The target was human FERM domain-containing protein 4A (FRMD4A).

Target sequence: RRCQVHLLDDRKLELLVQPKLLAKELLDLVASHFNLKEKEYFGIAFTDETGHLNWLQLDRRVLEHDFPKKSGPVVLYFCVRFYIESISYLKDNATIELFFLNAKSCIYKELIDVDSEVVFELASYILQEAKGDFSSNEVVRSDLKKLPALPTQALKEHPSLAYCEDRVIEHYKKLNGQTRGQAIVNYMSIVESLPTYGVHYYAVKDKQGIPWWLGLSYKGIFQYDYHDKVKPRKIFQWRQLENLYFREKKFSVEVHDPRRASVTRRTFGHSGIAVHTWYACPALIKSIWAMAISQHQFYLDRK

Starting nanobody, numbered sequentially along the chain: DVQLVESGGGLVQPGGSLRLSCAASGFTFSSYAVGWFRQAPGKEREFIGAISGSGGSTYYAVSEKGRFTISRDNSKNTLYLQMNSLRPEDTAVYYCAKSEYDIVYKVGGKTYYFDYWGQGTLVTVSS

A model of the two together, with the target as the first chain:
């Protein structure tokens, strides 16, 4: 079957995937392209028939996944699957570079909530990394047209492109003498501090039909008001979880809650367990379940 | 209506083996995780283990390592518990239970969410 793997460096890998090829073998092939050793942070994703993002399971054959029934190549994405609190924990420059490319893509595509002035500062680090020190206003304006540095939403919040460019220039002038490596570290330090960085969001409903965002990350499981992806209403740390369940349209977690010190007839064990349940279509619930298990396993492996 | 009927209990000598069965009806058996519990006289009901709807994943309580095996046959709507090397402290009423979920991922702790229970079958281990 023809497959097209979108890479983080704007390139695409075109290949014929044989029926026996394992997803792990495909990941190894893509990783070798980048001389990437720290493969555990990355995965290969696809959009399913319902429009939701899913990840290839490394122990399964690529062609056994439920791809959309469309003519043409199967479209796959190589991207960061497991985030960490800081790139300082990464051992290899190849890994850091890929995290940087991933973060730039997320900011440009407006997948991370970020204030305009922070976007302008981030753009200055993109310029320092790509072009070195500031030389002139005219060169910067030309470079900003060529680089995916300024997402559309940030531009719309201001009276002109020239205003935004001037703000970027003001930040950029302060960076004289920074190396490419230092610019990458400074860029990532800002992005890693943003509340929406590293969170996989899913639109769910409670038992009453009220919509919420459910966020899954290396920190745990987060519940957000539907209008606010930034400030979680509830946080379920991985260490607090007893069990995870799913069935058709529901996903549930059991957590320790010392304020709930009663024993129920339907539970077997000690008191203090609370259950939280969310609803979505079966395809999305499976995606939430798969991500929750994989994030929990990643949490255990890092301990 | 959901029904779970345990069978195969009885008197067995220490060191012996026994296989319990649980016949399920009134629901799509293969769609739900099922498990075994037991309750010794004067004690709380104790989790033994669970198996996913497909049978591909099993989970056992730490106390039952290596002696008990849970299996299911979805073509016969039957859950099994194979018990080996039985001890007098295994004397209990054994219950089959149905979860409202098809997979139970055990992160930690002792609390399990099951919505239907059988009437139980008595196992007595005595010389």
């Amino acid at each position: 079957r023809r497959c097209q793997v979108h890479l983080l460096d704007d390139r695409k890998l075109e290949l014929l995937v044989q029926p026996k090829l394992l997803a792990k073998e495909l990941l190894d092939l893509v990783a070798s392209h980048f001389n990437l050793k720290e493969k555990e942070y990355f995965g290969i994703a696809f959009t399913d028939e319902t429009g939701h993002l899913n990840w290839l399971q490394l122990d399964r054959r690529v062609l056994e996944h439920d791809f959309p029934k469309k003519s043409g190549p199967v479209v796959l994405y190589f991207c960061v699957r497991f985030y960490i609190e800081s790139i300082s924990y990464l051992k290899d420059n190849a890994t850091i570079e890929l995290f940087f490319l991933n973060a730039k893509s997320c900011i440009y595509k407006e997948l991370i909530d970020v204030d305009s002035e922070v976007v302008f500062e981030l753009a200055s680090y993109i310029l320092q990394e790509a072009k070195g020190d500031f030389s002139s206003n005219e060169v910067v304006r030309s470079d900003l047209k060529k680089l995916p540095a300024l997402p559309t939403q940030a531009l719309k919040e201001h009276p002109s492109l020239a205003y935004c460019e001037d703000r970027v220039i003001e930040h950029y002038k302060k960076l004289n003498g920074q190396t490419r490596g230092q610019a990458i570290v400074n860029y990532m330090s800002i992005v890693e501090s943003l509340p929406t960085y590293g969170v996989h969001y899913y639109a769910v409903k409670d038992k009453q039909g009220i919509p919420w965002w459910l966020g899954l990350s290396y920190k745990g499981i987060f519940q957000y008001d539907y209008h606010d992806k930034v400030k979680p209403r509830k946080i379920f740390q991985w260490r607090q979880l007893e069990n995870l369940y799913f069935r058709e349209k529901k996903f549930s977690v059991e957590v320790h809650d010392p304020r709930r010190a009663s024993v129920t007839r339907r539970t077997f064990g000690h008191s203090g367990i609370a259950v939280h349940t969310w609803y979505a279509c079966p395809a999305l619930i499976k995606s939430i379940w798969a991500m929750a298990i994989s994030q929990h396993q990643f949490y255990l492996d890092r301990k | 209506d959901v029904q779970l009927v345990e069978s195969g209990g009885g008197l067995v000598q220490p060191g012996g083996s026994l296989r319990l069965s649980c016949a399920a009806s009134g629901f799509t058996f293969s769609s739900y995780a099922v498990g075994w519990f037991r309750q010794a006289p004067g004690k709380e009901r104790e989790f033994i283990g669970a198996i996913s709807g497909s049978g591909g994943s099993t989970y056992y309580a730490v106390s039952e390592k290596g002696r008990f095996t849970i299996s299911r046959d979805n073509s016969k709507n039957t859950l099994y518990l194979q018990m080996n090397s039985l001890r007098p402290e295994d004397t209990a009423v054994y219950y089959c239970a149905k979860s409202e979920y098809d997979i139970v991922y055990k992160v930690g702790g002792k609390t399990y969410y099951f919505d239907y229970w059988g009437q139980g079958t008595l196992v007595t281990v005595s010389s």

All structures and effects described here came from computational modelling of the interface, and none was confirmed by experiment.

The first variant carried p.Val104Thr/p.Phe114Met/p.Tyr116Val in the nanobody's CDR3. The original residues had no assignable contacts, because the starting design could not be placed reliably on the target. The mutations were predicted to make no difference. Placement remained uncertain, and the starting design stayed as the parent, the best design so far.

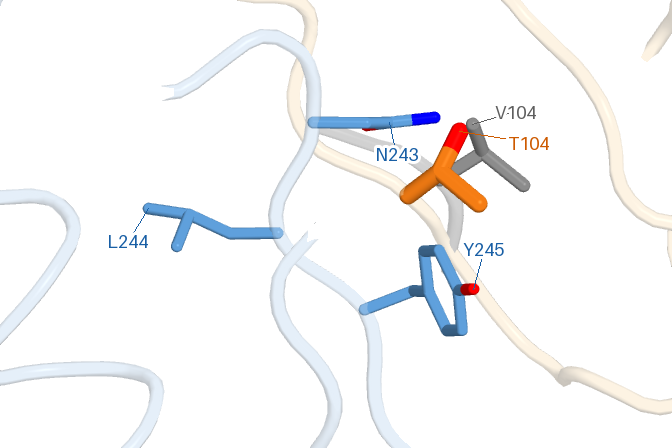
The p.Val104Thr site, with the old side chain in gray, the new one in orange, and target Asn243, Leu244 and Tyr245 in blue. Only one of the repeated predictions is pictured each time, with dashes for its possible hydrogen bonds; the discussion ignores those that don't recur across predictions.

In p.Ile103Tyr/p.Lys110Arg, two other CDR3 residues without defined partners were replaced. Predicted binding was as poor as before. No dependable pose emerged from which to judge either side chain.

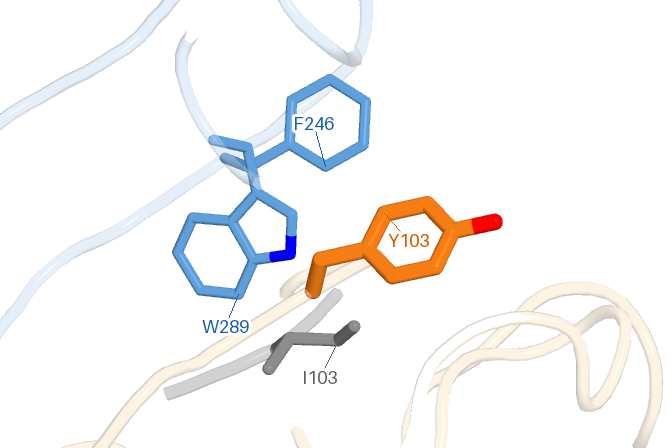
Nanobody p.Ile103Tyr with target Phe246 and Trp289.

The variant p.Tyr101Phe/p.Tyr105Gln altered two CDR3 tyrosines, likewise without known contacts. It too was predicted to be neutral, leaving the complex unresolved and the parent unchanged.

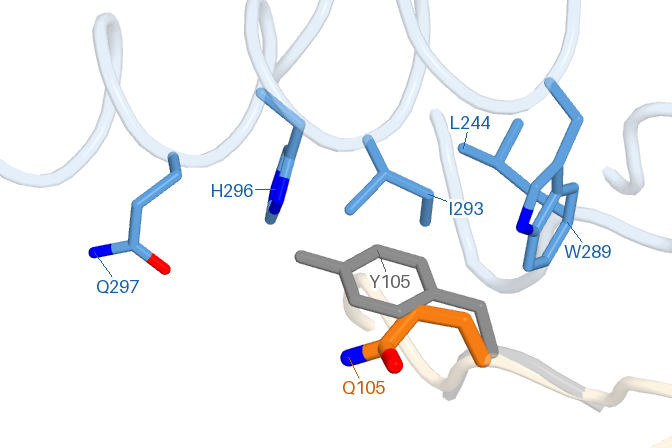
Nanobody p.Tyr105Gln with target Leu244, Trp289, Ile293, His296 and Gln297.

Next, p.Val104Ile/p.Tyr112Leu/p.Phe114Met enlarged a valine and replaced two aromatic residues in the same unplaced loop. This combination was predicted to stabilize the complex greatly and became the parent. Nanobody Ile104 and Leu112 both packed against target Tyr245, in a β-strand, while Met114 only grazed target Arg266 and Thr267. Aliphatic packing around the tyrosine ring may have anchored the loop. Met114 had not rescued the first variant, but no single mutation could be credited.

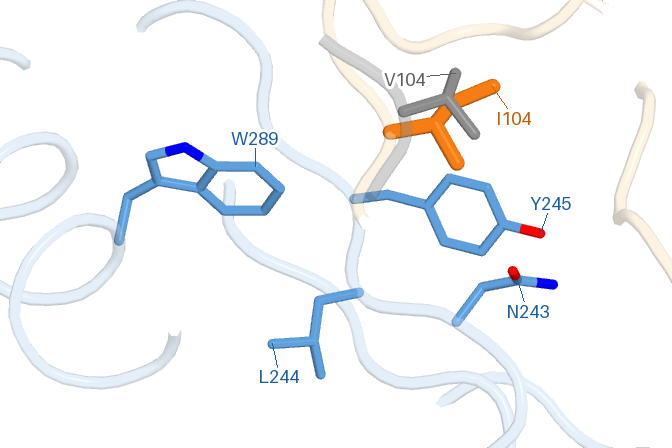
Nanobody p.Val104Ile with target Asn243, Leu244, Tyr245 and Trp289.

The variant p.Ser31Asp/p.Glu100Asp/p.Tyr105Glu/p.Thr111Arg/p.Met114Trp changed that methionine and four other interface residues. In the parent, the backbone of CDR1 Ser31 hydrogen-bonded to target Arg247, and Glu100 formed a salt bridge with target Lys250. Nanobody Tyr105 lay against target Leu244, Trp289, Ile293 and His296, with hydrogen bonds to His296 and Gln297, while Thr111 bonded to target Asn243 and Glu254. The set was predicted to be severely damaging, and the reliable pose was lost. Placing a charged glutamate in the largely hydrophobic site of Tyr105 was a plausible cause, although the other mutations could have contributed.

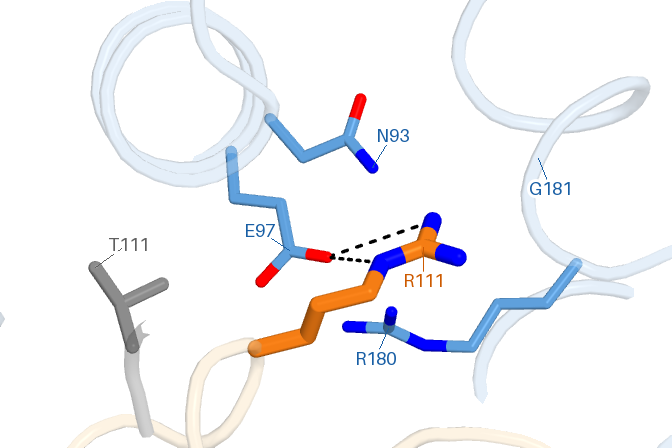
Nanobody p.Thr111Arg, with the parent overlaid on the variant's pose, near target Asn93, Glu97, Arg180 and Gly181.

In p.Val107Trp/p.Thr111Ser/p.Tyr113Trp/p.Tyr116Ser, all mutations fell in CDR3. Val107 had rested on target residues Leu241 to Leu244 and His296, Thr111 on target His270 and Ile273, and Tyr113 on target Tyr245, Thr267 and Val275. Tyr116 had no consistent partner. The prediction was that binding probably weakened, so the parent was kept. Trp107 gained a hydrogen bond to target His296, but both it and neighboring Gly108 lost their backbone pairing with target Glu242, and Ser111 lacked the threonine's packing. The bulky indole at 107 may have displaced the loop's backbone.

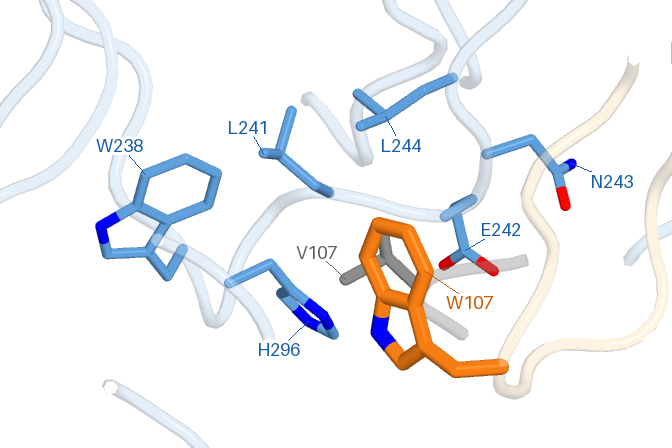
Nanobody p.Val107Trp with target Trp238, Leu241, Glu242, Leu244 and His296.

The variant p.Ala33Ile/p.Ile104Leu/p.Val107Ile/p.Lys110Arg/p.Tyr116Val revisited that valine. Among the other residues replaced, Ile104 had touched target Tyr245, Lys110 had made a backbone hydrogen bond to target Glu242, and Ala33 and Tyr116 had no lasting contacts. Predicted to be slightly advantageous, this variant became the parent. Ile107 reached target Trp238 while preserving backbone pairing with Glu242, Leu104 added packing on target Asn243, and Arg110 formed a salt bridge with target Glu242. Modestly fuller packing could have accounted for the gain, but the contributions were not separated.

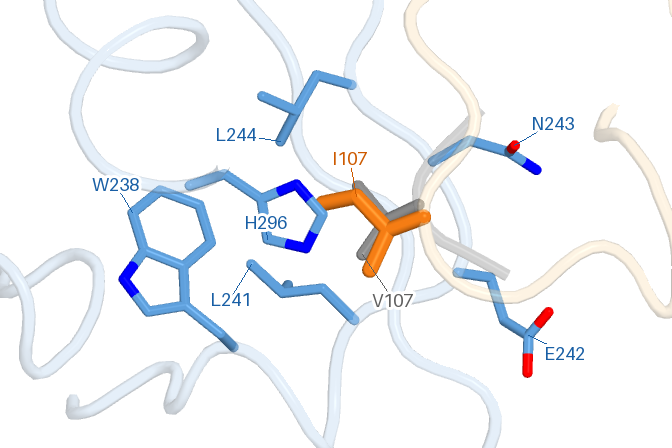
Nanobody p.Val107Ile with target Trp238, Leu241, Glu242, Leu244 and His296.

The single mutation p.Ile107Leu moved the branch point of the side chain touching target Trp238, Leu241, Leu244 and His296. It was predicted to be tolerated, without benefit, and was not retained. Leucine kept those contacts and the backbone pairing, suggesting that either isomer suited the site. The salt bridge from nanobody Arg110 to target Glu242 disappeared at no evident cost.

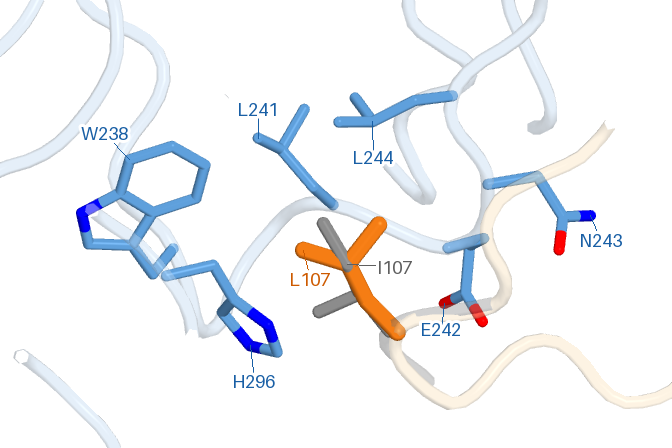
Nanobody p.Ile107Leu with target Trp238, Leu241, Leu244 and His296.

In p.Leu104Ile/p.Tyr113Leu, the outgoing leucine had contacted target Asn243 and Tyr245, and the tyrosine target Tyr245, His270 and Val275. Predicted stability was essentially unchanged, and the parent stood. Ile104 kept the same partners, and Leu113 still met target Tyr245 and Val275, while framework Glu44 gained contacts with target Phe268 and Gly269. An aromatic ring at 113 thus seemed dispensable in this background.

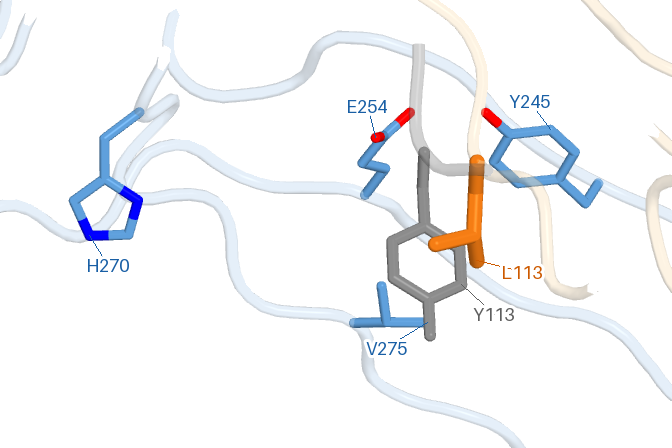
Nanobody p.Tyr113Leu with target Tyr245, Glu254, His270 and Val275.

The variant p.Asp102Glu/p.Leu104Ile/p.Tyr105Phe repeated the swap at 104, lengthened an aspartate that salt-bridged target Arg247, and removed the hydroxyl from a tyrosine hydrogen-bonded to target His296. These mutations were predicted to destabilize the complex. Phe105 preserved the ring's packing but not that hydrogen bond. Glu102 gained backbone pairing with target Phe246 yet lost the salt bridge, and nanobody Ser31 and Arg110 also lost polar contacts. Since Ile104 had appeared tolerable, the changes at 102 and 105 were the likelier causes: even conservative substitutions can break interactions that depend on exact geometry.

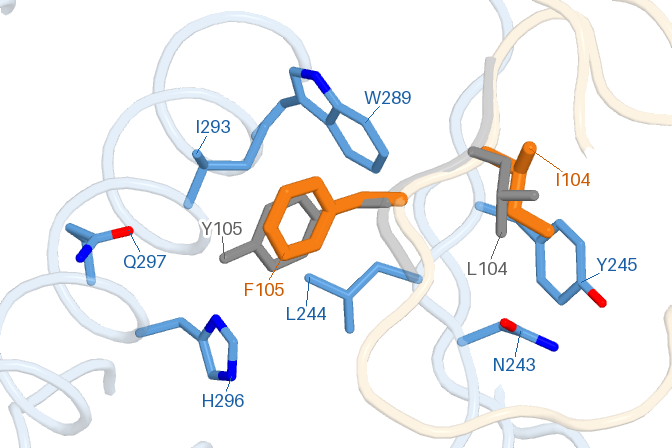
Nanobody p.Leu104Ile/p.Tyr105Phe with target Asn243, Tyr245, Trp289, Ile293, His296 and Gln297.

In p.Ser31Asp/p.Lys98Arg/p.Leu104Ile, the same swap accompanied mutations of Ser31, whose backbone bonded to target Arg247, and Lys98, which had no regular partner. A slight weakening of binding was predicted. Asp31 nevertheless added a salt bridge to target Arg247, and Ile104 kept its packing, so the contacts did not explain the decline.

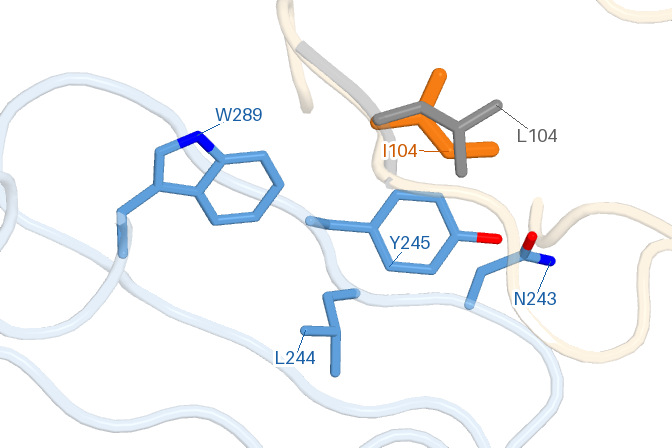
Nanobody p.Leu104Ile with target Asn243, Leu244, Tyr245 and Trp289.

The variant p.Ser54Tyr/p.Ile103Tyr introduced two tyrosines. Ser54, in CDR2, had made no persistent contact, whereas Ile103 had paired with the backbone of target Phe246 and packed against Phe246 and Trp289. The pair was predicted to strengthen binding and was carried into the parent. Tyr103 kept the same partners, and Tyr54 found none. An aromatic side chain may have fitted the two target rings better, although a role for Tyr54 could not be excluded. Tyr103 had brought no benefit in the second variant, perhaps because the loop was not yet anchored.

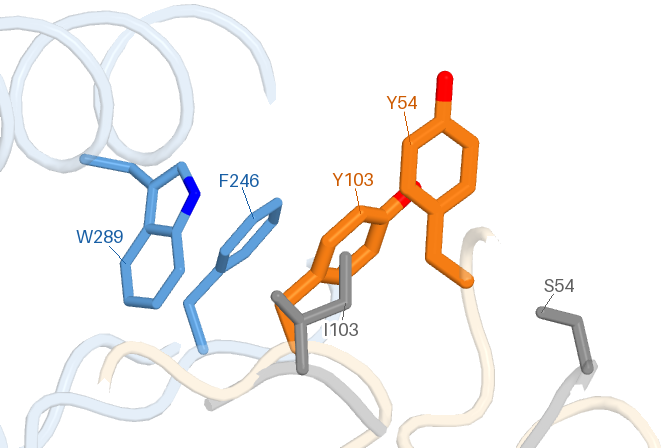
Nanobody p.Ser54Tyr/p.Ile103Tyr with target Phe246 and Trp289.

With p.Asp102Trp/p.Tyr105Ile, hydrophobic residues replaced the aspartate paired with target Arg247 and the tyrosine lying against the target helix at Trp289, Ile293 and His296. The complex was predicted to be greatly destabilized, and the nanobody could no longer be positioned with confidence. Loss of the charge, the phenolic ring or both was the likely reason, consistent with the earlier variant that changed these positions together.

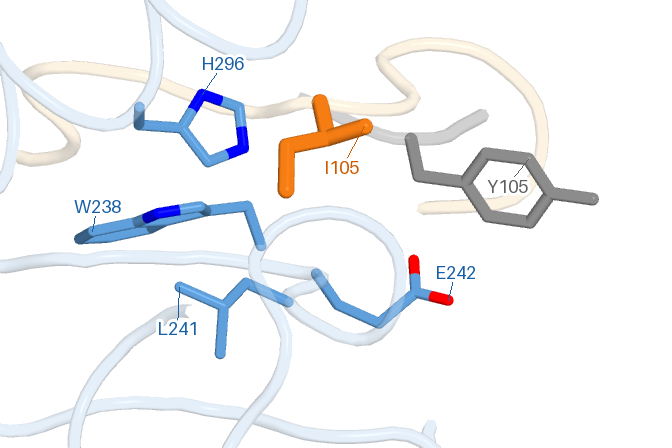
Nanobody p.Tyr105Ile, with the parent overlaid on the variant's pose, near target Trp238, Leu241, Glu242 and His296.

The mutation p.Tyr113Ile replaced a residue that, in the current parent, packed against target Tyr245 and Val275 and made backbone hydrogen bonds to Tyr245 and Glu254. It was predicted to be damaging. Ile113 retained the packing partners but touched target Glu254 without the hydrogen bond. Because leucine had been tolerated here in an earlier background, isoleucine's branching next to the backbone was a more plausible cause than loss of the ring alone.

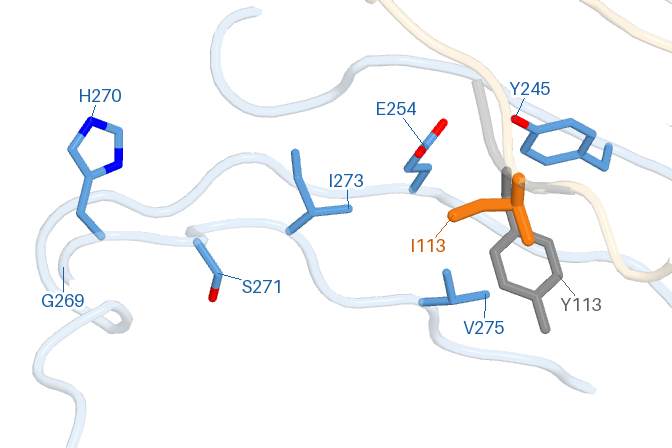
Nanobody p.Tyr113Ile with target Tyr245, Glu254, His270, Ile273 and Val275.

The best design overall was therefore the parent established by p.Ser54Tyr/p.Ile103Tyr. Relative to the start it carried p.Ala33Ile/p.Ser54Tyr/p.Ile103Tyr/p.Val104Leu/p.Val107Ile/p.Lys110Arg/p.Tyr112Leu/p.Phe114Met/p.Tyr116Val. It was predicted to form a far more stable complex, with moderate confidence in the modelled interface.

Final sequence: DVQLVESGGGLVQPGGSLRLSCAASGFTFSSYIVGWFRQAPGKEREFIGAISGYGGSTYYAVSEKGRFTISRDNSKNTLYLQMNSLRPEDTAVYYCAKSEYDYLYKIGGRTLYMDVWGQGTLVTVSS

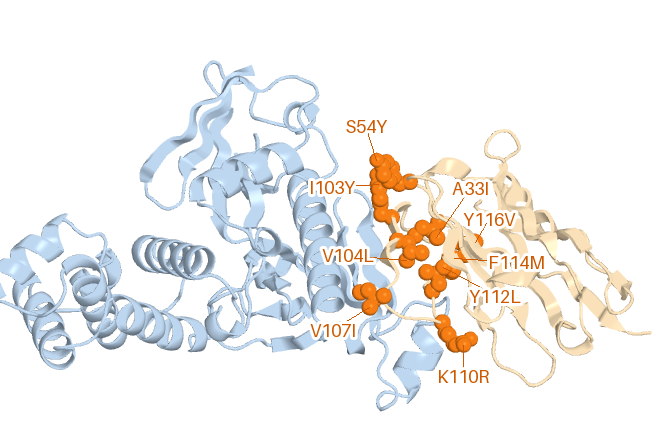
The whole final complex, with the target in pale blue, the nanobody in pale orange, and side chains that differ from the start as orange spheres.

Taken together, the predictions favored a CDR3 whose backbone paired with the target strand at Glu242, Leu244 and Phe246. On that scaffold they favored Tyr105 against the target helix from Trp289 to Gln297, probably an aromatic residue at 103 beside target Phe246 and Trp289, and aliphatic residues at 104 and 112 around target Tyr245. Nanobody position 107 accepted isoleucine or leucine, and 113 tyrosine or leucine, while Glu100 and Asp102 supplied acidic partners for target Lys250 and Arg247. The predictions disfavored isoleucine at 113 and, on evidence from combined mutations, replacement of Asp102 or Tyr105 and possibly tryptophan at 107.